Researcher: The target is a GIY-YIG domain-containing protein from Gammaproteobacteria.

Target sequence: MNADKPWFIYLLRCADNSLYAGVTTDISRRLLEHNTCNVKGAKYTRVRRPVTLAYAEPANTRQQACQREYQIRKLSKTKKEQLVNSYIKTQL

Starting antibody Fv, with heavy (HC) and light (LC) chains each numbered sequentially: VH: QVQLVQSGAEVKKPGSSVKVSCKASGYDFVGISISWVRQAPGQGLEYLGYIYPKQDYINYNEKFKGRVTITADKSTSTAYMELSSLRSEDTAVYYCARVGDFLTMTLAMDVWGQGTMVTVSS VL: DVVMTQSPLSLPVTLGQPASISCRSSQSLLNDFGVNALNWFQQRPGQSPRRLIYKASNRASGVPDRFSGSGSGTDFTLKISRVEAEDVGVYYCMQGTPGSITFGQGTKLEIK

Co-folded model of the target and the binder:
């Protein structure tokens, strides 16, 4: 039934303590690109390395992931931090 | 404080459908996935699928393709699993369980419901 | 499709003695984050399963320290250093990668 890779919406914790939102089908590859690749990385994260994964959620399609990413980007810093903190509580 | 409370036992005839509910409390329901696992009498555990309610993302076990439907009602913090075209081998206890950790991509099931016995007999 | 194979499937043990349960996966469970997606569950008679070990070697809250998990990649072991009467039940390993979750067949632990 669910044969394709899920899309993920993620937040990265940047070196200046800011949060960066993105989408991908492969979080580990994308995280490596953000930290090491000057072509495939993002300008925002390139100057704020190292970055670490702080939040991830799956989505069914790229469009849904992008819509969710947009919603997250509109959140205040405080609400993004709440999202990260509540998500951390689902960890073991 | 975190609880998953399931609906009561069901007796069904072959060919019918069953829908089991799992009401969550004590945490942010939409932010954590709910999985469904079954166990036939004297047998092992079998994964059916999970739903991430915030995005309605669903992963199904391929074995149950076309027969299982997993849904969630965010307003009541309740997940549902429906199994159609029931057969006698679907007789089992059906469990819901919270599932995570998407930060390290290592999924585990930390809190389980009490189970719902579904008996399929003619 | 990741196949999880447990051995033994039946484990009679003398009270106070150690017990060891093996779990093998058909594919490596060590992911790109350097973490093994391997879990152990205990199911006592008549109860829901409960989590014992996650990420191969981390004990869940409230689990006695006589339980330990080890291994990496494809070979994993659950050990009970001194079996007690309350340890009777069935033990399951489970691999938990996104998009795929599978259980081992279970190992029934009994006191002899």
């Amino acid at each position: 039934m669910n044969a394709d890779k899920p899309w993920f919406i993620y937040l990265l914790r940047c070196a200046d303590n800011s949060l960066y939102a993105g989408v991908t089908t492969d979080i580990s590859r994308r995280l490596l690109e953000h930290n090491t690749c000057n072509v495939k990385g993002a300008k925002y994260t390139r100057v704020r390395r190292p970055v670490t994964l702080a939040y991830a959620e799956p989505a069914n399609t790229r469009q849904q992931a992008c819509q969710r990413e947009y919603q997250i980007r509109k959140l205040s810093k405080t609400k993004k931090e709440q999202l990260v903190n509540s998500y951390i509580k689902t960890q073991l | 404080q975190v609880q998953l409370v399931q609906s009561g036992a069901e007796v069904k005839k072959p060919g019918s459908s069953v829908k089991v509910s799992c009401k969550a409390s004590g945490y942010d329901f939409v932010g954590i996935s709910i999985s469904w696992v079954r166990q036939a009498p004297g047998q092992g555990l079998e994964y059916l699928g999970y739903i991430y309610p915030k995005q309605d993302y669903i992963n199904y076990n391929e074995k149950f393709k076309g027969r299982v439907t997993i849904t969630a009602d965010k307003s009541t913090s309740t997940a549902y699993m429906e199994l159609s075209s029931l057969r006698s081998e679907d007789t089992a206890v059906y469990y819901c369980a919270r599932v995570g950790d998407f930060l390290t991509m290592t999924l585990a099931m930390d809190v389980w419901g009490q189970g719902t016995m579904v008996t399929v007999s003619s | 499709d990741v196949v999880m194979t447990q051995s033994p499937l039946s484990l009679p043990v003398t009270l106070g003695q150690p017990a060891s349960i093996s779990c093998r996966s058909s594919q490596s469970l060590l992911n790109d984050f350097g973490v093994n997606a391997l879990n152990w569950f205990q199911q006592r008679p008549g109860q829901s399963p409960r989590r014992l070990i996650y990420k191969a070697s981390n004990r869940a809250s409230g689990v006695p320290d006589r339980f330990s998990g080890s291994g990496s990649g494809t070979d994993f072991t659950l050990k009970i250093s001194r079996v007690e009467a309350e340890d009777v039940g069935v033990y399951y390993c489970m691999q938990g990668t996104p998009g795929s979750i599978t259980f081992g067949q279970g190992t029934k632990l009994e006191i002899k």

Modeller: All structures and binding outcomes here are computer predictions, not measurements.

Researcher: The first trial is HC p.Phe102Ile, in CDR-H3. What happens?

Modeller: The predicted effect is negative, so the starting sequence remains the working design. HC Phe102 rests against target Phe8 and Pro58, and with isoleucine the complex cannot be placed reliably. Both side chains are hydrophobic, which suggests that the reach or flat face of the ring matters here.

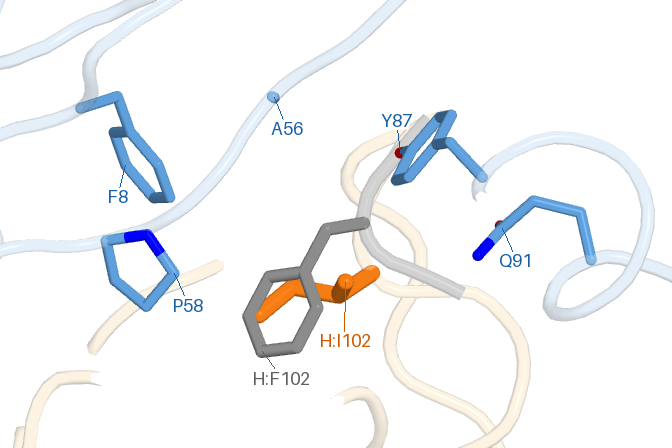
HC p.Phe102Ile, with the old side chain in gray, the new one in orange, and target residues including Phe8 and Pro58 in blue. These views use one predicted model apiece and draw its polar contacts as dashes; the description keeps to bonds found in a majority of the models.

Researcher: What about HC p.Ile32Glu, in CDR-H1?

Modeller: It has a negative predicted effect, and isoleucine stays. HC Ile32 lies against Thr90 on a target helix, while the glutamate variant has no dependable binding geometry. A carboxylate may be costly to strip of water where a nonpolar side chain fits.

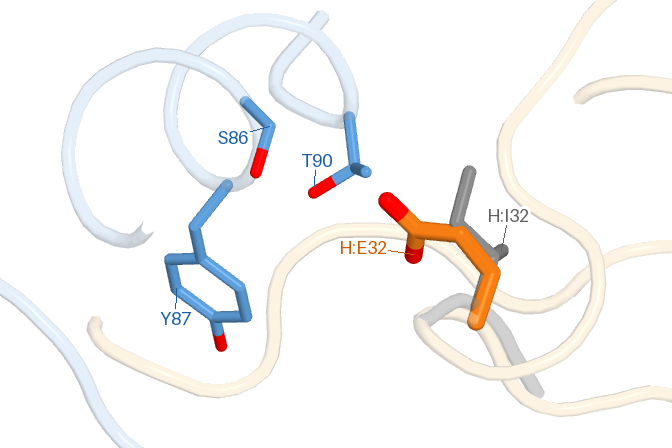
HC p.Ile32Glu laid onto the earlier design's pose, with target Ser86, Tyr87 and Thr90.

Researcher: How does HC p.Lys54Arg fare in CDR-H2?

Modeller: The predicted effect is strongly positive, and this becomes the working design. The lysine sits near target Arg68, another positive charge, without a compensating partner. Arginine has the same neighbour, but forms a salt bridge with target Glu57 and a hydrogen bond to target Tyr55. Its longer side chain and broad guanidinium group probably reach strand residues that lysine misses.

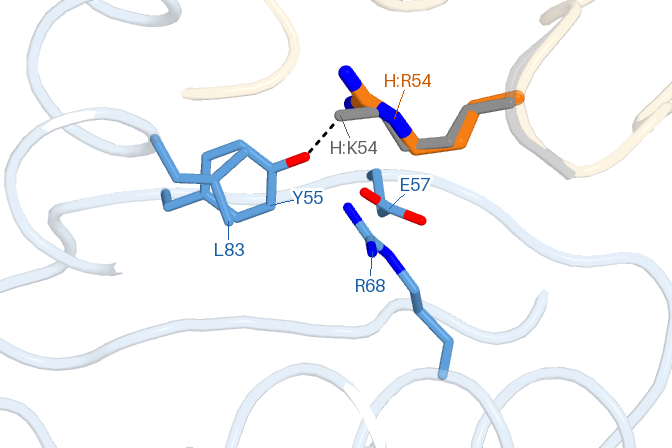
HC p.Lys54Arg with target Tyr55, Glu57, Arg68 and Leu83.

Researcher: And the pair HC p.Tyr57Gln/p.Ile58Leu, in the same loop?

Modeller: Together their predicted effect is negative, so neither is kept. HC Gln57 touches the same target residues as the tyrosine: Pro6, Pro58, Ala59 and Asn60. HC Leu58 makes a backbone hydrogen bond to target Asn60, which the isoleucine only grazes. Elsewhere, HC Tyr52 loses its hydrogen bond to target Glu57, and HC Met105 loses contact with target Ile27. Glutamine may cover the prolines less well than a ring does, but this trial cannot separate the two mutations.

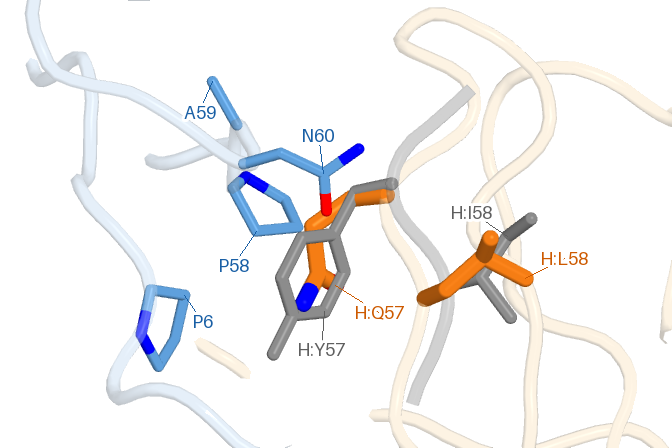
HC p.Tyr57Gln/p.Ile58Leu with target Pro6, Pro58, Ala59 and Asn60.

Researcher: What does HC p.Met105Arg do in CDR-H3?

Modeller: Its effect is predicted to be negative, and methionine is retained. HC Met105 nestles against target Phe8 and Ile27, whereas arginine lies against target Gln91 and the binder shifts. HC Asp101 gains packing and a hydrogen bond with target Tyr87, and HC Leu103 meets target Phe8. However, that leucine loses target Leu53 and its backbone hydrogen bond to target Tyr87, while HC Tyr57 loses target Ala59. The hydrophobic patch seems unsuited to a charge, and the new contacts apparently do not compensate.

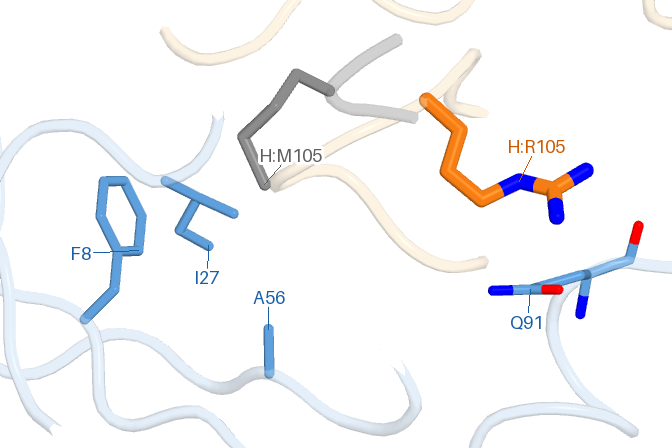
HC p.Met105Arg with target Phe8, Ile27, Ala56 and Gln91.

Researcher: What comes of HC p.Tyr57Ser?

Modeller: A large negative effect is predicted, leaving the working design unchanged. HC Tyr57 spans target Pro6, Pro58, Ala59 and Asn60, and with serine no trustworthy arrangement of the complex emerges. Aromatic rings stack well against proline, and serine is probably too small to bridge this surface.

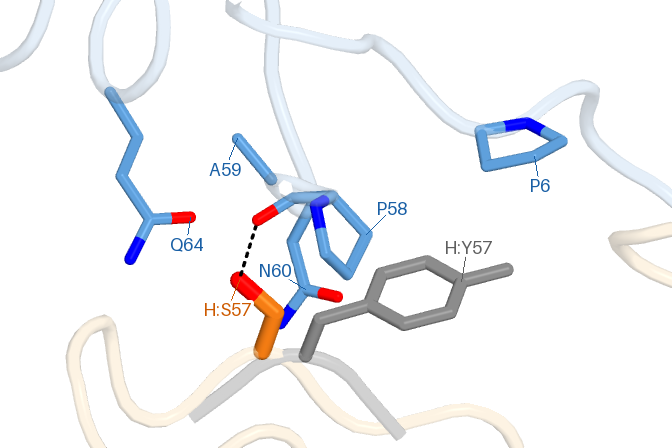
HC p.Tyr57Ser with target Pro6, Pro58, Ala59, Asn60 and Gln64.

Researcher: HC p.Tyr52Arg/p.Leu103Tyr changes CDR-H2 and CDR-H3 together. What is the result?

Modeller: The predicted effect is strongly negative, and both mutations are dropped. HC Tyr52 hydrogen-bonds to target Glu57 and leans on both it and Pro58. HC Leu103 fits against target Leu53, Ala54 and Tyr87, with a backbone hydrogen bond to that tyrosine. The variant's placement is too uncertain to read new contacts. Arginine might sacrifice the ring's packing, or tyrosine might crowd the leucine's site, but neither can be blamed individually.

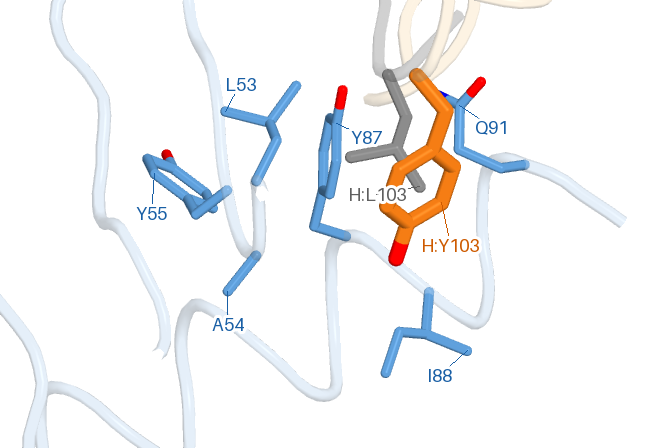
HC p.Leu103Tyr with target residues including Leu53, Ala54 and Tyr87.

Researcher: And HC p.Gln55Thr/p.Gly100Ile, across the same two loops?

Modeller: This pair has a positive predicted effect and enters the working design. HC Gln55 hydrogen-bonds to target Glu57 and touches target Ala59 and Arg68. Threonine keeps the Ala59 contact and bonds instead to the backbone of target Pro58. HC Gly100 has no stable contact, while isoleucine just brushes target Thr90 and Gln91. In addition, HC Asp101 gains a backbone hydrogen bond to target Gln91, and LC Pro98 meets target Phe8. The loops may be seated better, though either mutation or both could be responsible.

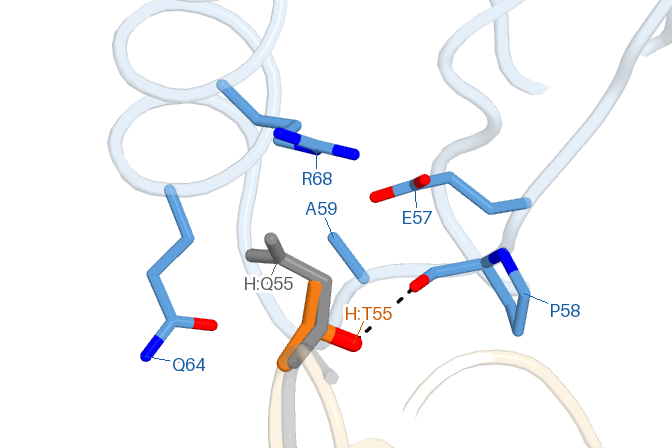
HC p.Gln55Thr with target residues including Glu57, Pro58, Ala59 and Arg68.

Researcher: How about LC p.Gly96Ala, in CDR-L3?

Modeller: The prediction is a negative effect, so glycine stays. Neither residue holds a contact with the target, so the contacts do not explain this. The loop may need glycine's flexibility or lack room for a methyl group.

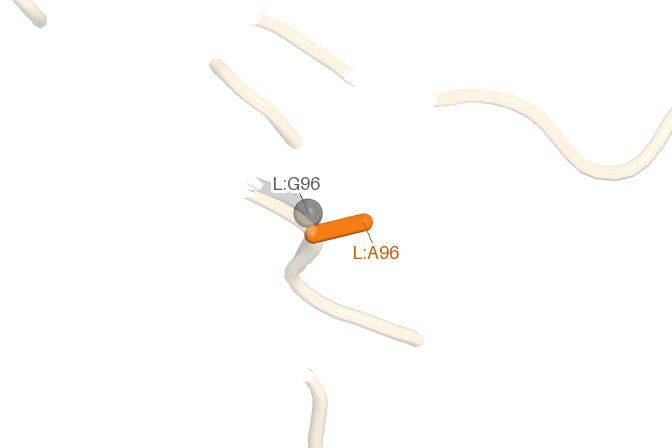
LC p.Gly96Ala, with no target residue near enough to be drawn.

Researcher: What follows from HC p.Leu103Gln?

Modeller: The predicted effect is negative, and the working design keeps leucine. Glutamine preserves the packing and backbone hydrogen bond with target Tyr87, but gives up target Leu53 and Ala54. HC Asp101 also loses its backbone hydrogen bond to target Gln91. A polar amide is probably a poor match for those nonpolar strand residues.

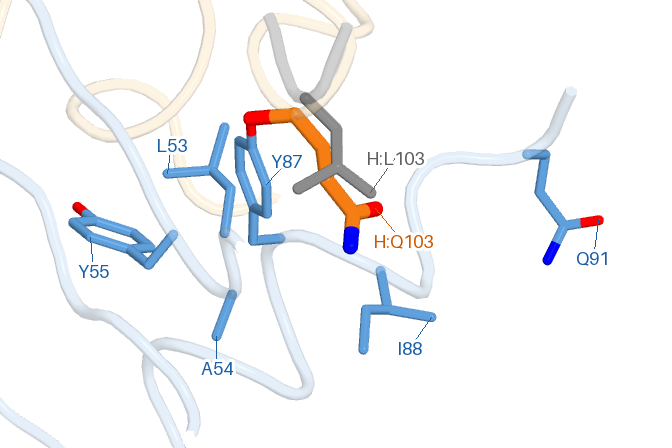
HC p.Leu103Gln with target residues including Leu53, Ala54, Tyr87 and Gln91.

Researcher: And HC p.Asp101Leu, nearby in CDR-H3?

Modeller: Here the predicted effect is large and positive, and the mutation is carried forward. Aspartate offers only a backbone hydrogen bond to target Gln91. Leucine retains it, adds another to target Tyr87, and settles against target Ala56. LC Phe33 also gains contact with target Ile27. The likely benefit is that a nonpolar side chain replaces a charge with no target partner, helping the loop sit snugly between strand and helix.

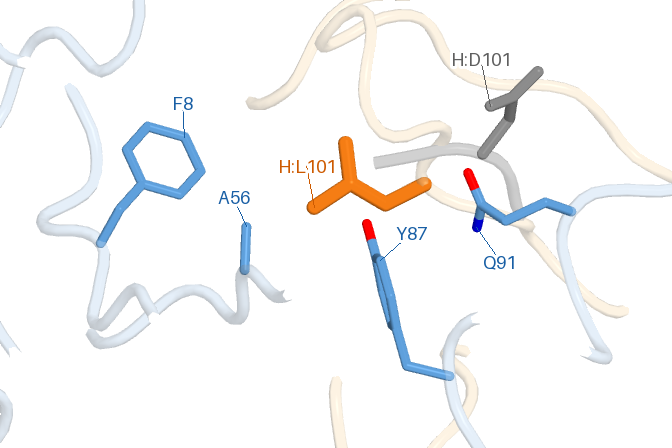
HC p.Asp101Leu with target Phe8, Ala56, Tyr87 and Gln91.

Researcher: What does HC p.Asp56His do in CDR-H2?

Modeller: Its predicted effect is roughly neutral, so aspartate remains. Both residues make a backbone hydrogen bond to target Asn60, which plausibly depends little on the side chain.

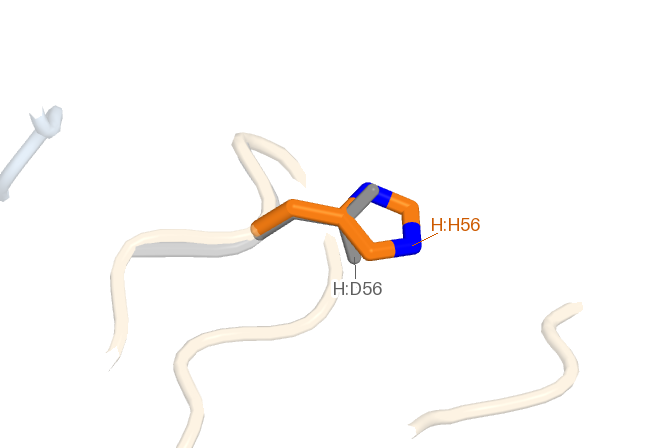
HC p.Asp56His, with no target residue within drawing range.

Researcher: How does HC p.Tyr57Asn compare with the working design?

Modeller: It comes out negative in the predictions and is set aside. Asparagine keeps contact with target Ala59 and hydrogen-bonds to target Asn60, but no longer covers Pro6 or Pro58. HC Arg54 also loses its salt bridge to target Glu57, and HC Thr55 loses its hold on target Pro58 and Ala59. Taken with the serine and glutamine variants, this suggests that the ring both covers the target and steadies neighbouring contacts.

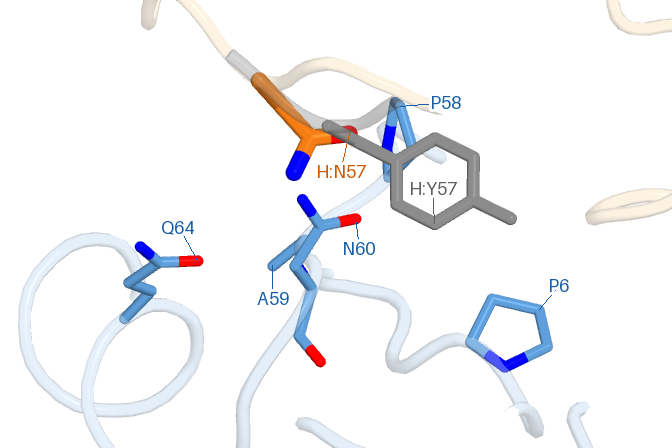
HC p.Tyr57Asn with target Pro6, Pro58, Ala59, Asn60 and Gln64.

Researcher: What about LC p.Asp32Ser, in CDR-L1?

Modeller: Essentially no change is predicted, and the mutation is not adopted. The aspartate touches and hydrogen-bonds to target Ser28, but lies near the like charge of target Asp26. Serine keeps the hydrogen bond while shedding both the packing and the repulsion. Those changes may cancel, or both may be minor.

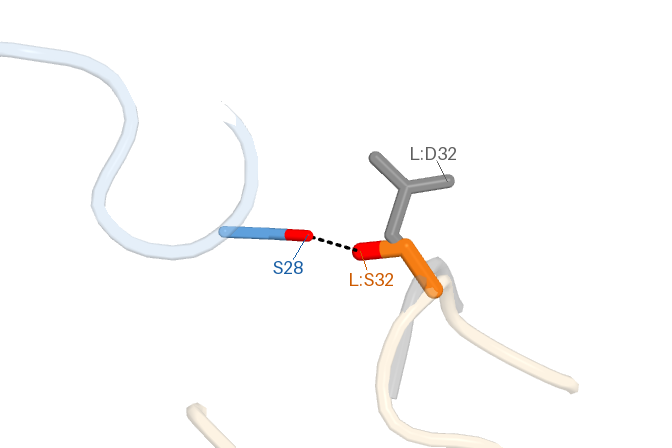
LC p.Asp32Ser with target Ser28.

Researcher: And LC p.Asp32Thr?

Modeller: The predicted effect is again about neutral, so aspartate stays. Like serine, threonine keeps only the hydrogen bond to target Ser28. All three residues supply that bond, which may be why they perform alike.

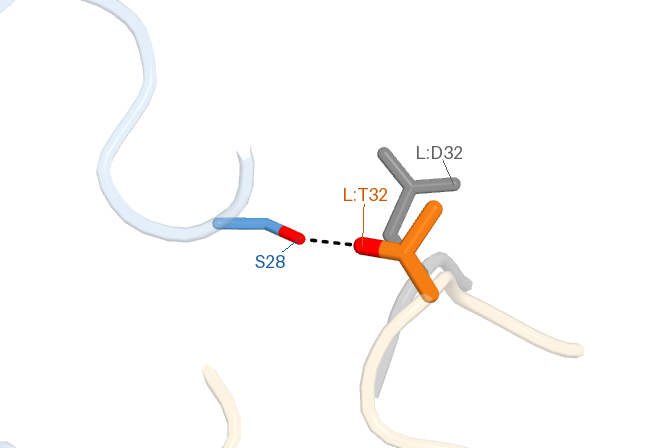
LC p.Asp32Thr with target Ser28.

Researcher: Which design ranks best overall?

Modeller: The one carrying HC p.Lys54Arg/p.Gln55Thr/p.Gly100Ile/p.Asp101Leu, with LC unchanged. Its predicted binding is far better than that of the starting design, and its interface is modelled with confidence.

Final sequences: VH: QVQLVQSGAEVKKPGSSVKVSCKASGYDFVGISISWVRQAPGQGLEYLGYIYPRTDYINYNEKFKGRVTITADKSTSTAYMELSSLRSEDTAVYYCARVILFLTMTLAMDVWGQGTMVTVSS VL: DVVMTQSPLSLPVTLGQPASISCRSSQSLLNDFGVNALNWFQQRPGQSPRRLIYKASNRASGVPDRFSGSGSGTDFTLKISRVEAEDVGVYYCMQGTPGSITFGQGTKLEIK

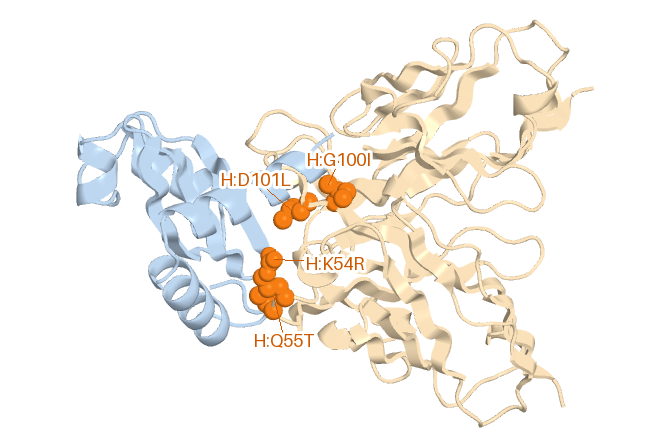
The whole final complex, with the target in pale blue, the binder in pale orange, and side chains that differ from the start as orange spheres.

Researcher: What does this target want from a binder?

Modeller: The predictions favor a hydrophobic CDR-H3. HC Leu101 covers target Ala56, HC Leu103 covers target Leu53, Ala54 and Tyr87, and HC Met105 covers target Phe8 and Ile27. Backbone hydrogen bonds tie this loop to target Tyr87 and Gln91. HC Phe102, which lies against target Gln91 in the final complex, is preferred to isoleucine, and HC Ile32 supplies nonpolar contact with target Thr90.

In CDR-H2, they favor an aromatic ring at HC 57, over target Pro6 and Pro58, and arginine at HC 54, reaching target Tyr55 and Glu57. HC Tyr52 also engages that glutamate, though it is never varied alone, and HC Thr55 and Ile100 are supported only as a pair. There is more latitude at HC 56, which accepts histidine, and at LC 32, where small hydrogen-bonding residues serve about equally.

The predictions argue against placing a charge at HC 32, 101 or 105, a polar amide at HC 103, or a smaller polar residue at HC 57. They also favor leaving LC Gly96 alone, even though it makes no lasting contact with the target.